Designing a minibinder against a Bacillaceae protein involved in ribonucleotide reduction

The starting design was a helical minibinder of 77 residues, set against a largely loop-formed surface of a Bacillaceae protein involved in ribonucleotide reduction.

Target sequence: MSSGNTIVYYSMTGNTKAFAERFKAEGYEVVSVEHAEPSEPFTLFTPTYNFGEVPQPVREFLDKYEGLLTGVVAFGNRNWGAKFAQAGDLIAEVCEVPLLRKVEMRGTDEDYEYVKERINWQK

Starting design: NENEFEEFLRIFRRIFERGEIDDEDIAQALIFFFSILGRSDAGEPAVRSYLALSAEEKRRFRRAFLELMELYRRRNQ

In silico complex, binder last:
């Protein structure tokens, strides 16, 4: 299934949102899990909370829409060691989609270019 | 989950002592601690309240929050 042109994100502190919104300039539809009702394939951007877990709003969203999920980009802070961005690993395993990249905080330009290339490959 | 709380607190304490504590770290800690308290419903509201604080209020909260978790650990050993 191709990735489509939609990015759905969850963001608590603004880091994930800031990274995701950069993709609007490339023509992507960027929308929060709180408002998203996707009808085409999408990429998910999510942080990790609760000591290595998938955030509850993301779990609830995926309960409804995982059939359209094509990949995940995971966010966190490396100070948390093995728990860093673990939500991405869990989602990739359970939903059988690629984990495209683990991004620290707001990410770097290198992170952005890497993710952009990977999402475009899936189209 | 006493071992998981001990591991969490060790990591959080280390981040705090290094002066590297960030809003993201506080959000992580609040979500986890309320889960430990059996009040997972309160985690996200607590984060949003914290994020609305001034820089000075955030600094005071961070110190108080670490002290609170250390107290919880001692009373629940």
């Amino acid at each position: 299934m191709s990735s489509g042109n939609t990015i759905v994100y969850y963001s608590m502190t603004g880091n994930t949102k800031a990274f995701a919104e950069r993709f609007k300039a490339e023509g992507y539809e960027v929308v929060s899990v709180e408002h998203a009702e996707p009808s085409e394939p999408f990429t998910l951007f999510t942080p990790t909370y609760n000591f290595g877990e998938v955030p509850q709003p993301v779990r609830e969203f995926l309960d409804k829409y995982e059939g359209l999920l094509t990949g995940v980009v995971a966010f966190g802070n490396r100070n948390w060691g093995a728990k860093f961005a673990q939500a991405g690993d869990l989602i990739a395993e359970v939903c059988e989609v690629p984990l495209l990249r683990k991004v620290e905080m707001r990410g770097t330009d290198e992170d952005y270019e890497y993710v952009k290339e990977r999402i475009n490959w899936q189209k | 989950n006493e071992n998981e709380f001990e591991e969490f607190l060790r990591i959080f304490r280390r981040i705090f002592e290094r002066g590297e504590i960030d809003d993201e770290d506080i959000a992580q800690a609040l979500i986890f601690f309320f889960s430990i308290l059996g009040r997972s419903d309160a985690g996200e509201p607590a984060v949003r309240s914290y994020l609305a604080l001034s820089a000075e209020e955030k600094r005071r909260f961070r110190r108080a929050f670490l002290e609170l978790m250390e107290l919880y650990r001692r009373r629940n050993q």

The binder's first helix lay against the target's F51 and W80, with F8 and I11 touching both. Its second helix ran past the target's Y49 and N50, with E24 hydrogen bonded to the target's T13 and Y49, and D25 to the target's N77 and W80. The third helix reached the target's Y10, M12 and T13. All structures and binding changes here came from computer prediction, and none was measured. Each variant was built on the best design so far and compared with it, and every change was to the binder.

Where S to D at position 35 and V to Q at position 47 were made, predicted affinity slipped. S35 had only grazed the target's N50, while V47 had packed against the target's M12. The variant could not be placed reliably, so its contacts were unknown. A polar glutamine may be a poorer partner for methionine than valine is, but the new charge at 35 could equally have been responsible. Both changes were dropped.

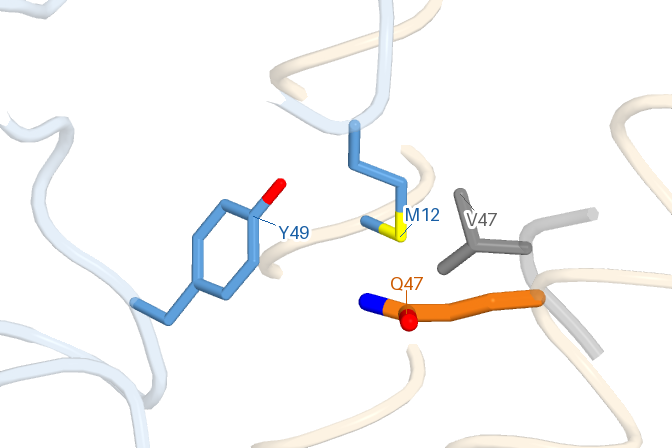
V to Q at position 47 near the target's M12 and Y49, with the old side chain gray, the new one orange and target residues blue. Here and below, any dashes link polar atoms that lie close in one sampled model; the description keeps to bonds found in a majority of the models.

Predicted affinity following I to V at position 11 and I to L at position 15 turned out lower. L15 still touched the target's N79 and W80, but the shorter V11 kept only W80 and lost the target's F51. The binder's Q28 also lost its hydrogen bond to the backbone of the target's N50. Shorter reach at 11 was a plausible cause, and the starting design stood.

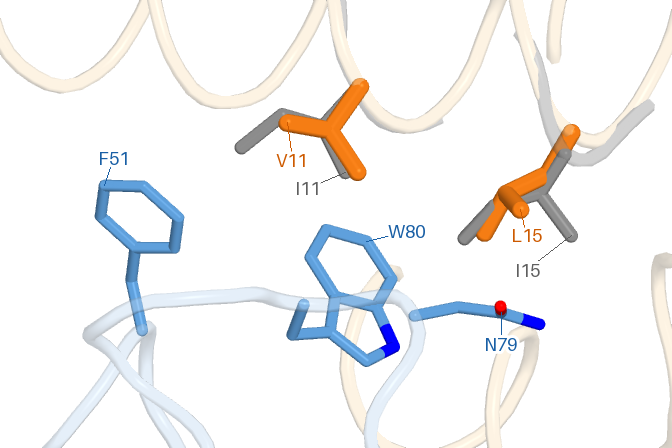
I to V at position 11 and I to L at position 15, with the target's F51, N79 and W80.

Introducing F to N at position 8 and E to Q at position 20 gave a decline in predicted binding. N8 still met the target's F51 and W80, and the backbone of Q20 gained a hydrogen bond to the target's N79. However, the binder's I11, F12 and A27 lost packing on the target's F51, W80 and Y49, respectively. A small amide probably supported this aromatic cluster poorly. Neither change was kept.

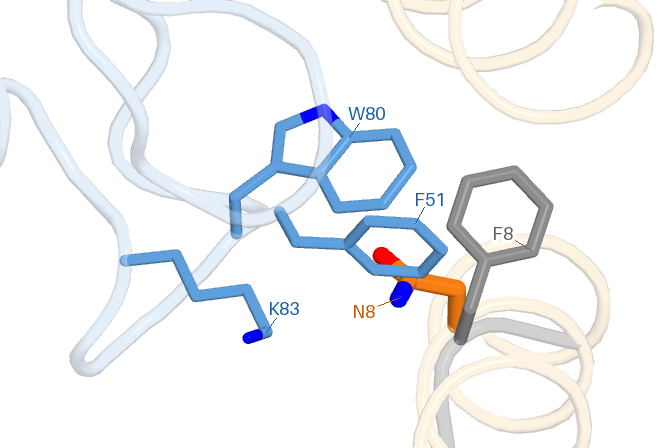
F to N at position 8, with the target's F51, W80 and K83.

With F to N at position 32 and S to N at position 35 in place, predicted binding fell, and no dependable pose emerged. F32 had rested on the target's N50 and F51, so losing its ring may have removed useful packing, although the change at 35 was not tested separately. The pair was discarded.

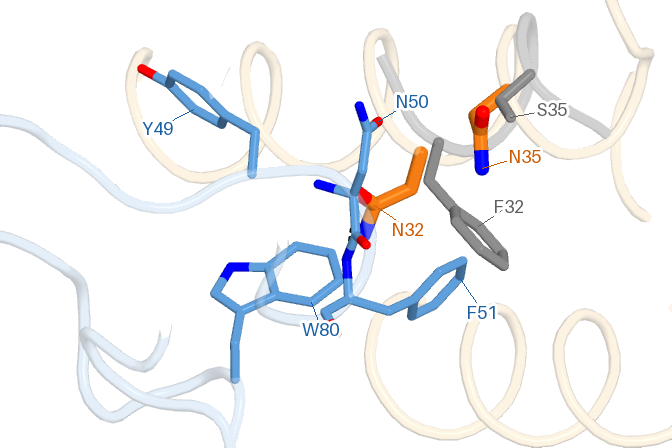
F to N at position 32 and S to N at position 35, with the target's Y49, N50, F51 and W80.

In the variant with E to D at position 24 and Q to S at position 28, the predicted interaction was strengthened. D24 kept the hydrogen bonds to the target's T13 and Y49 and added one to N15, while giving up packing on M105. S28 no longer touched the target's W80, but bonded to the backbone of F51 as well as N50. Nearby, the binder's R18 and E20 gained hydrogen bonds to the target's N79, and D22 to the target's N15. Shorter side chains may have let this polar region settle more snugly, though neither change could be credited alone. This became the best design so far.

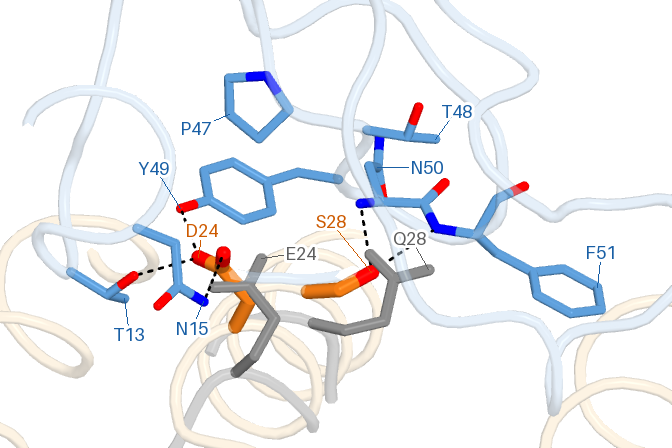
E to D at position 24 and Q to S at position 28, with target residues including T13, N15, Y49, N50 and F51.

Where E to Q at position 20 was made by itself, predicted affinity was essentially preserved. Either residue bonded to the target's N79 and, through its own backbone, to the target's N77, so the charge seemed dispensable. This also suggested that position 8 had caused the earlier decline when the two were changed together. E20 was retained.

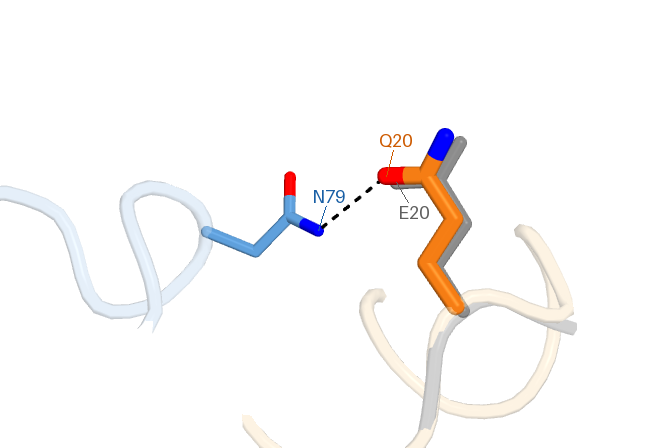
E to Q at position 20, with the target's N79.

Predicted affinity following A to I at position 27 and F to Y at position 32 turned out far lower. A27 had sat against the target's Y49, and F32 against the target's N50 and F51. The variant's position was too uncertain to read contacts from. A branched isoleucine might not fit where a methyl group had, but the tyrosine's part was unresolved. The pair was set aside.

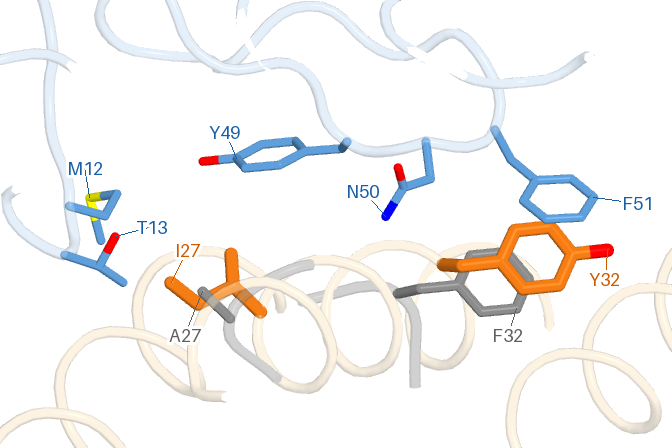
A to I at position 27 and F to Y at position 32, with the target's M12, T13, Y49, N50 and F51.

Introducing F to W at position 8 and D to N at position 24 brought a steep decline in predicted binding. W8 still packed on the target's F51 and W80, but N24 lost the hydrogen bond to the target's N15. The binder's S28 lost its bond to the backbone of the target's F51, and contact with the target's M12 passed from the binder's R48 to I31. The larger ring may have shifted the helices, or the neutral amide may have replaced the carboxylate poorly. Neither was carried forward.

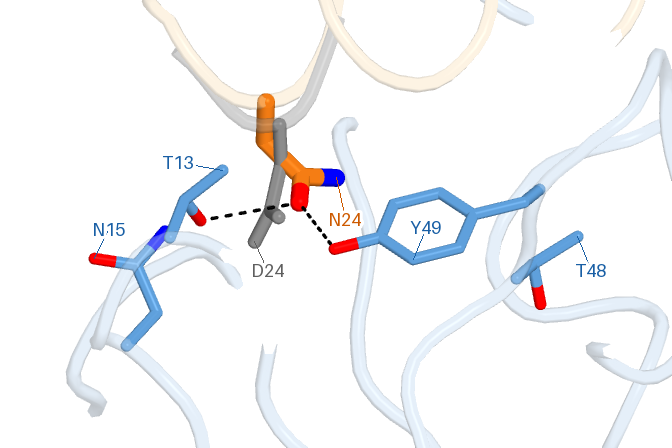
D to N at position 24, with the target's T13, N15, T48 and Y49.

With S to I at position 28 and S to Y at position 35 in place, predicted binding fell sharply, leaving no trustworthy pose. Isoleucine has no hydroxyl to offer the backbone of the target's N50 and F51, and tyrosine added considerable bulk near the target's N50. Either could have disrupted the fit, and both serines stayed.

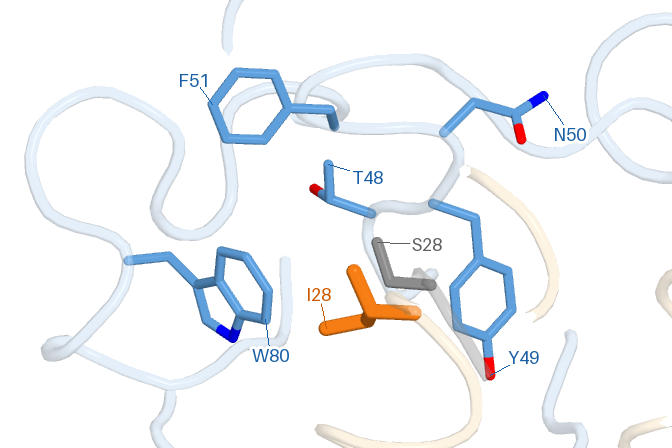
S to I at position 28, with the target's T48, Y49, N50, F51 and W80.

In the variant with F to T at position 8, the predicted interaction was greatly weakened. T8 touched the target's W80 but no longer F51. The binder's I11 also lost F51, and its F12 and I15 lost W80. New packing by the binder's S28 on W80 and I31 on the target's M12 did not compensate. This single change suggested that the phenylalanine both made contacts and held its neighbors in position. F8 was kept.

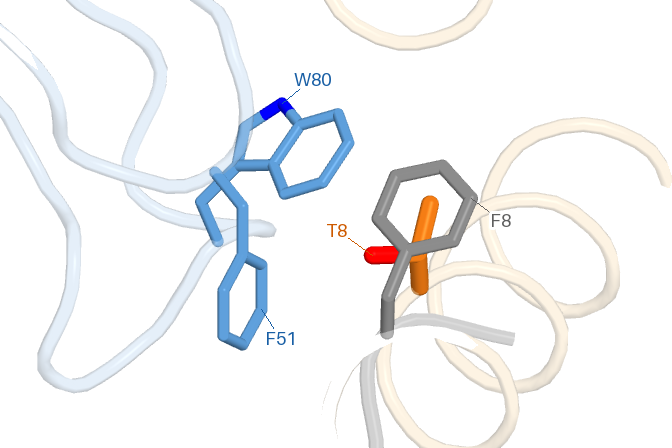
F to T at position 8, with the target's F51 and W80.

Where I to S at position 31 was made, predicted affinity dropped steeply. I31 had packed against the target's Y49 and N50, whereas serine hardly reached N50, and the binder's R48 lost contact with the target's M12. The site apparently needed nonpolar bulk against the tyrosine, so I31 remained.

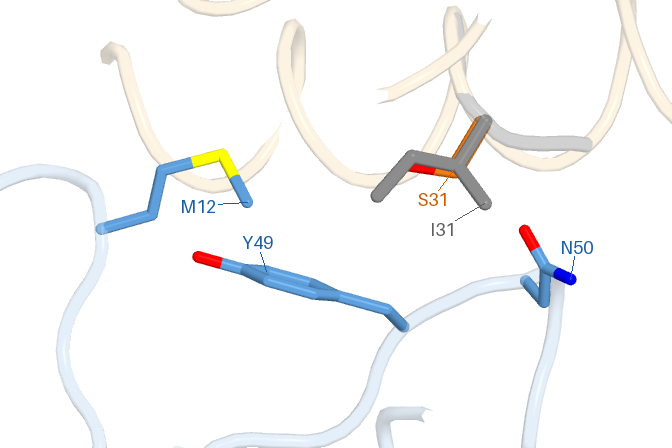
I to S at position 31, with the target's M12, Y49 and N50.

Predicted affinity following E to R at position 7 and A to E at position 27 turned out much lower, and the complex could not be modelled with confidence. E7 had touched the target's F51, and A27 the target's Y49. Both variants that enlarged position 27 had now fared badly, which hinted at limited room, though each carried a second change. This pair was dropped too.

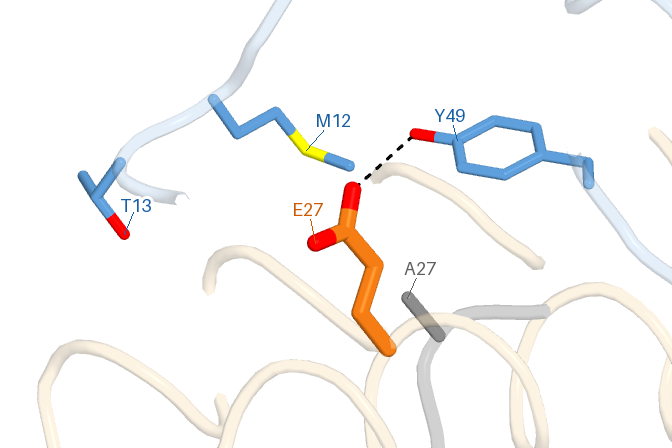
A to E at position 27, with the target's M12, T13 and Y49.

Introducing E to L at position 2 gave an improvement in predicted binding. Neither residue made lasting contact with the target, so the contacts did not explain the gain. An indirect effect on the start of the first helix was possible. The variant became the best design so far.

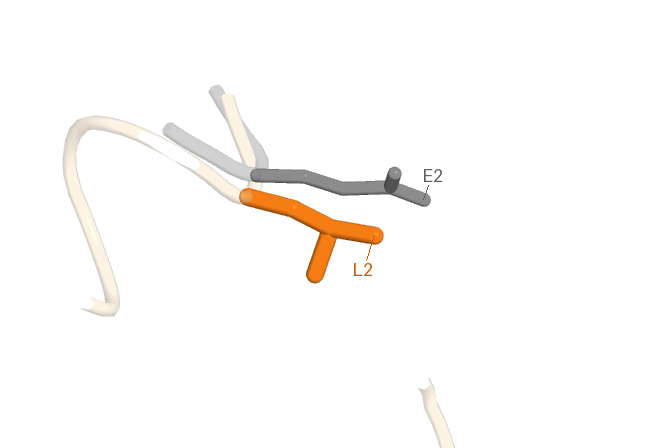
E to L at position 2, with no target residue near enough to be drawn.

With I to M at position 15 and I to R at position 31 in place, predicted binding fell a long way, and the binder's placement was unclear. I15 had packed on the target's N79 and W80, and I31 on the target's Y49 and N50. A charged arginine at 31 would plausibly suit that site poorly, as polar serine had, but the methionine's effect could not be separated. The variant was not kept.

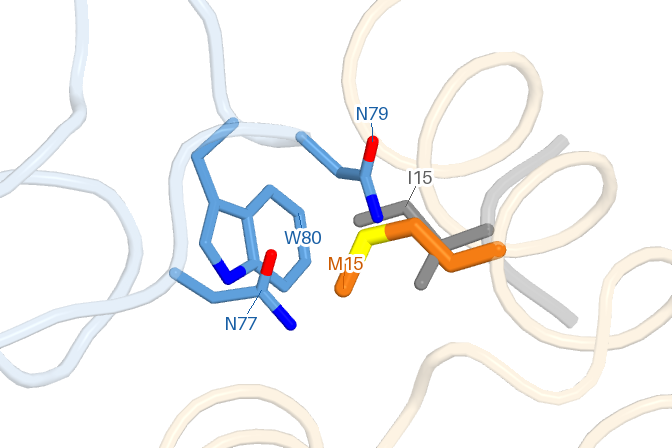
I to M at position 15, with the target's N77, N79 and W80.

In the variant with F to G at position 8 and S to G at position 28, the predicted interaction was severely weakened. G8 only brushed the target's F51, and G28 scarcely met the target's Y49 and N50, losing the bonds to the target backbone. The binder's F12 lost the target's W80, and E20 lost its bonds to the target's N77 and N79, although I31 gained contact with the target's M12. Glycine offers no side chain and tends to destabilize helices, and both effects may have mattered. The changes were discarded.

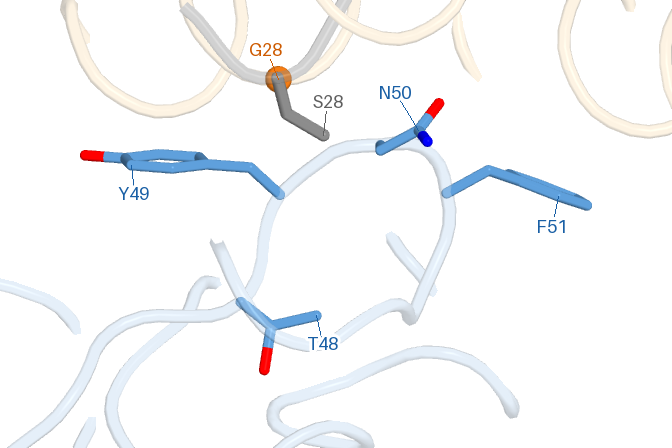
S to G at position 28, with the target's T48, Y49, N50 and F51.

Where I to V at position 11 and D to S at position 25 were made, predicted affinity dropped markedly. Valine again failed to reach the target's F51. S25 kept a hydrogen bond to the target's W80 but lost N77, and the binder's D22 switched its bond from the target's N15 to N77. Both new side chains may simply have been too short, and neither was adopted.

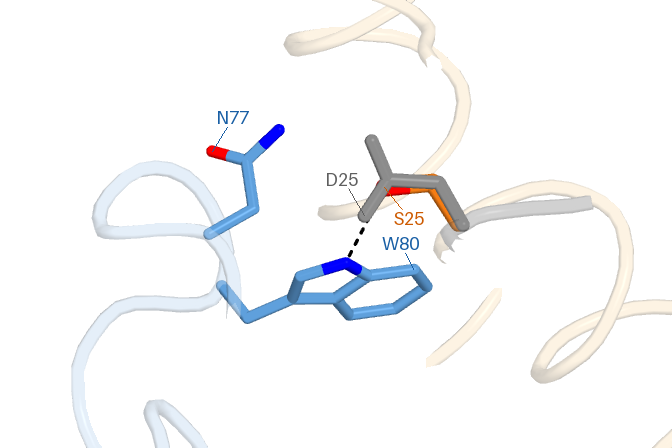
D to S at position 25, with the target's N77 and W80.

Predicted affinity following I to M at position 15 and F to Y at position 32 turned out higher. M15 still packed on the target's N79 and W80, and Y32 on the target's N50 and F51. A flexible methionine or a more polar ring may have fitted better, but the unchanged contacts could not settle why. Each change had appeared earlier in a much poorer variant, which now cast suspicion on their former partners, isoleucine at 27 and arginine at 31. This became the best design so far.

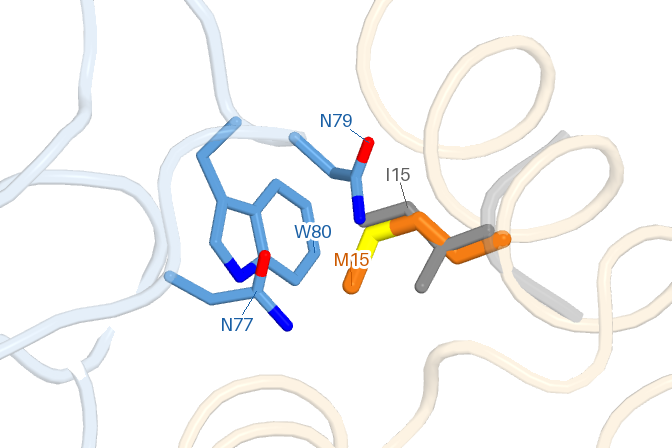
I to M at position 15, with the target's N77, N79 and W80.

Introducing F to L at position 8 and D to F at position 23 produced a large decline in predicted binding, with no reliable pose. Leucine removed the ring that had met the target's F51 and W80, while phenylalanine put a bulky group where D23 had touched the target's T13. Either might have been responsible, and neither was kept.

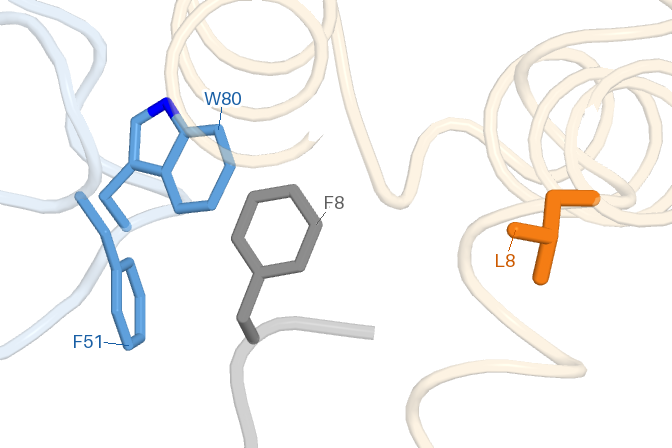
F to L at position 8, with the variant laid onto the earlier design's pose beside the target's F51 and W80.

The best design overall carried E to L at position 2, I to M at position 15, E to D at position 24, Q to S at position 28 and F to Y at position 32. It was predicted to bind far better than the starting design, with a confidently modelled interface.

Final design: NLNEFEEFLRIFRRMFERGEIDDDDIASALIYFFSILGRSDAGEPAVRSYLALSAEEKRRFRRAFLELMELYRRRNQ

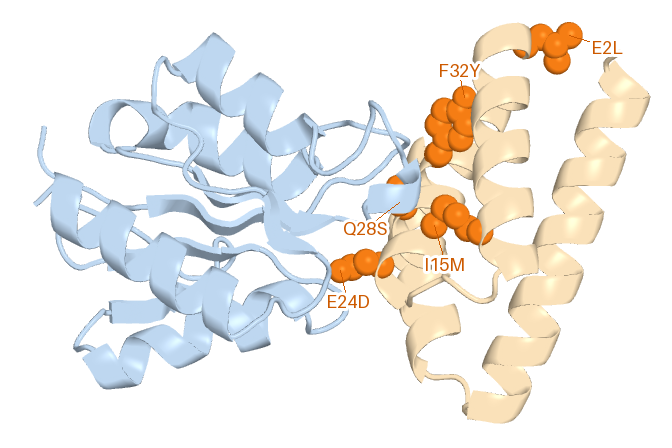
The whole final complex, with the target pale blue, the binder pale orange and side chains that differ from the start as orange spheres.

The predictions favored a nonpolar face against the target's F51 and W80, built around phenylalanine at binder position 8 and isoleucine at 11, and supported by F12. Every variant that replaced F8 or shortened I11 did worse, although only threonine at 8 was tested alone. Methionine at 15 and tyrosine at 32 were favored as a pair at the edges of this patch. Against the target's Y49, the predictions favored isoleucine at 31 and, less certainly, a small alanine at 27.

Beside that packing, they favored short side chains able to hydrogen bond: aspartate at binder position 24 for the target's T13, N15 and Y49, aspartate at 25 for the target's N77 and W80, and serine at 28 for the backbone of the target's N50 and F51. Position 20 accepted glutamate or glutamine, and leucine at 2 helped for reasons the contacts did not reveal. On this computed evidence, the things to avoid were losing the phenylalanine at 8, placing polar or charged residues at 31 and, more tentatively, adding bulk at 27, 28 or 35 or stripping away the polar contacts at 24, 25 and 28.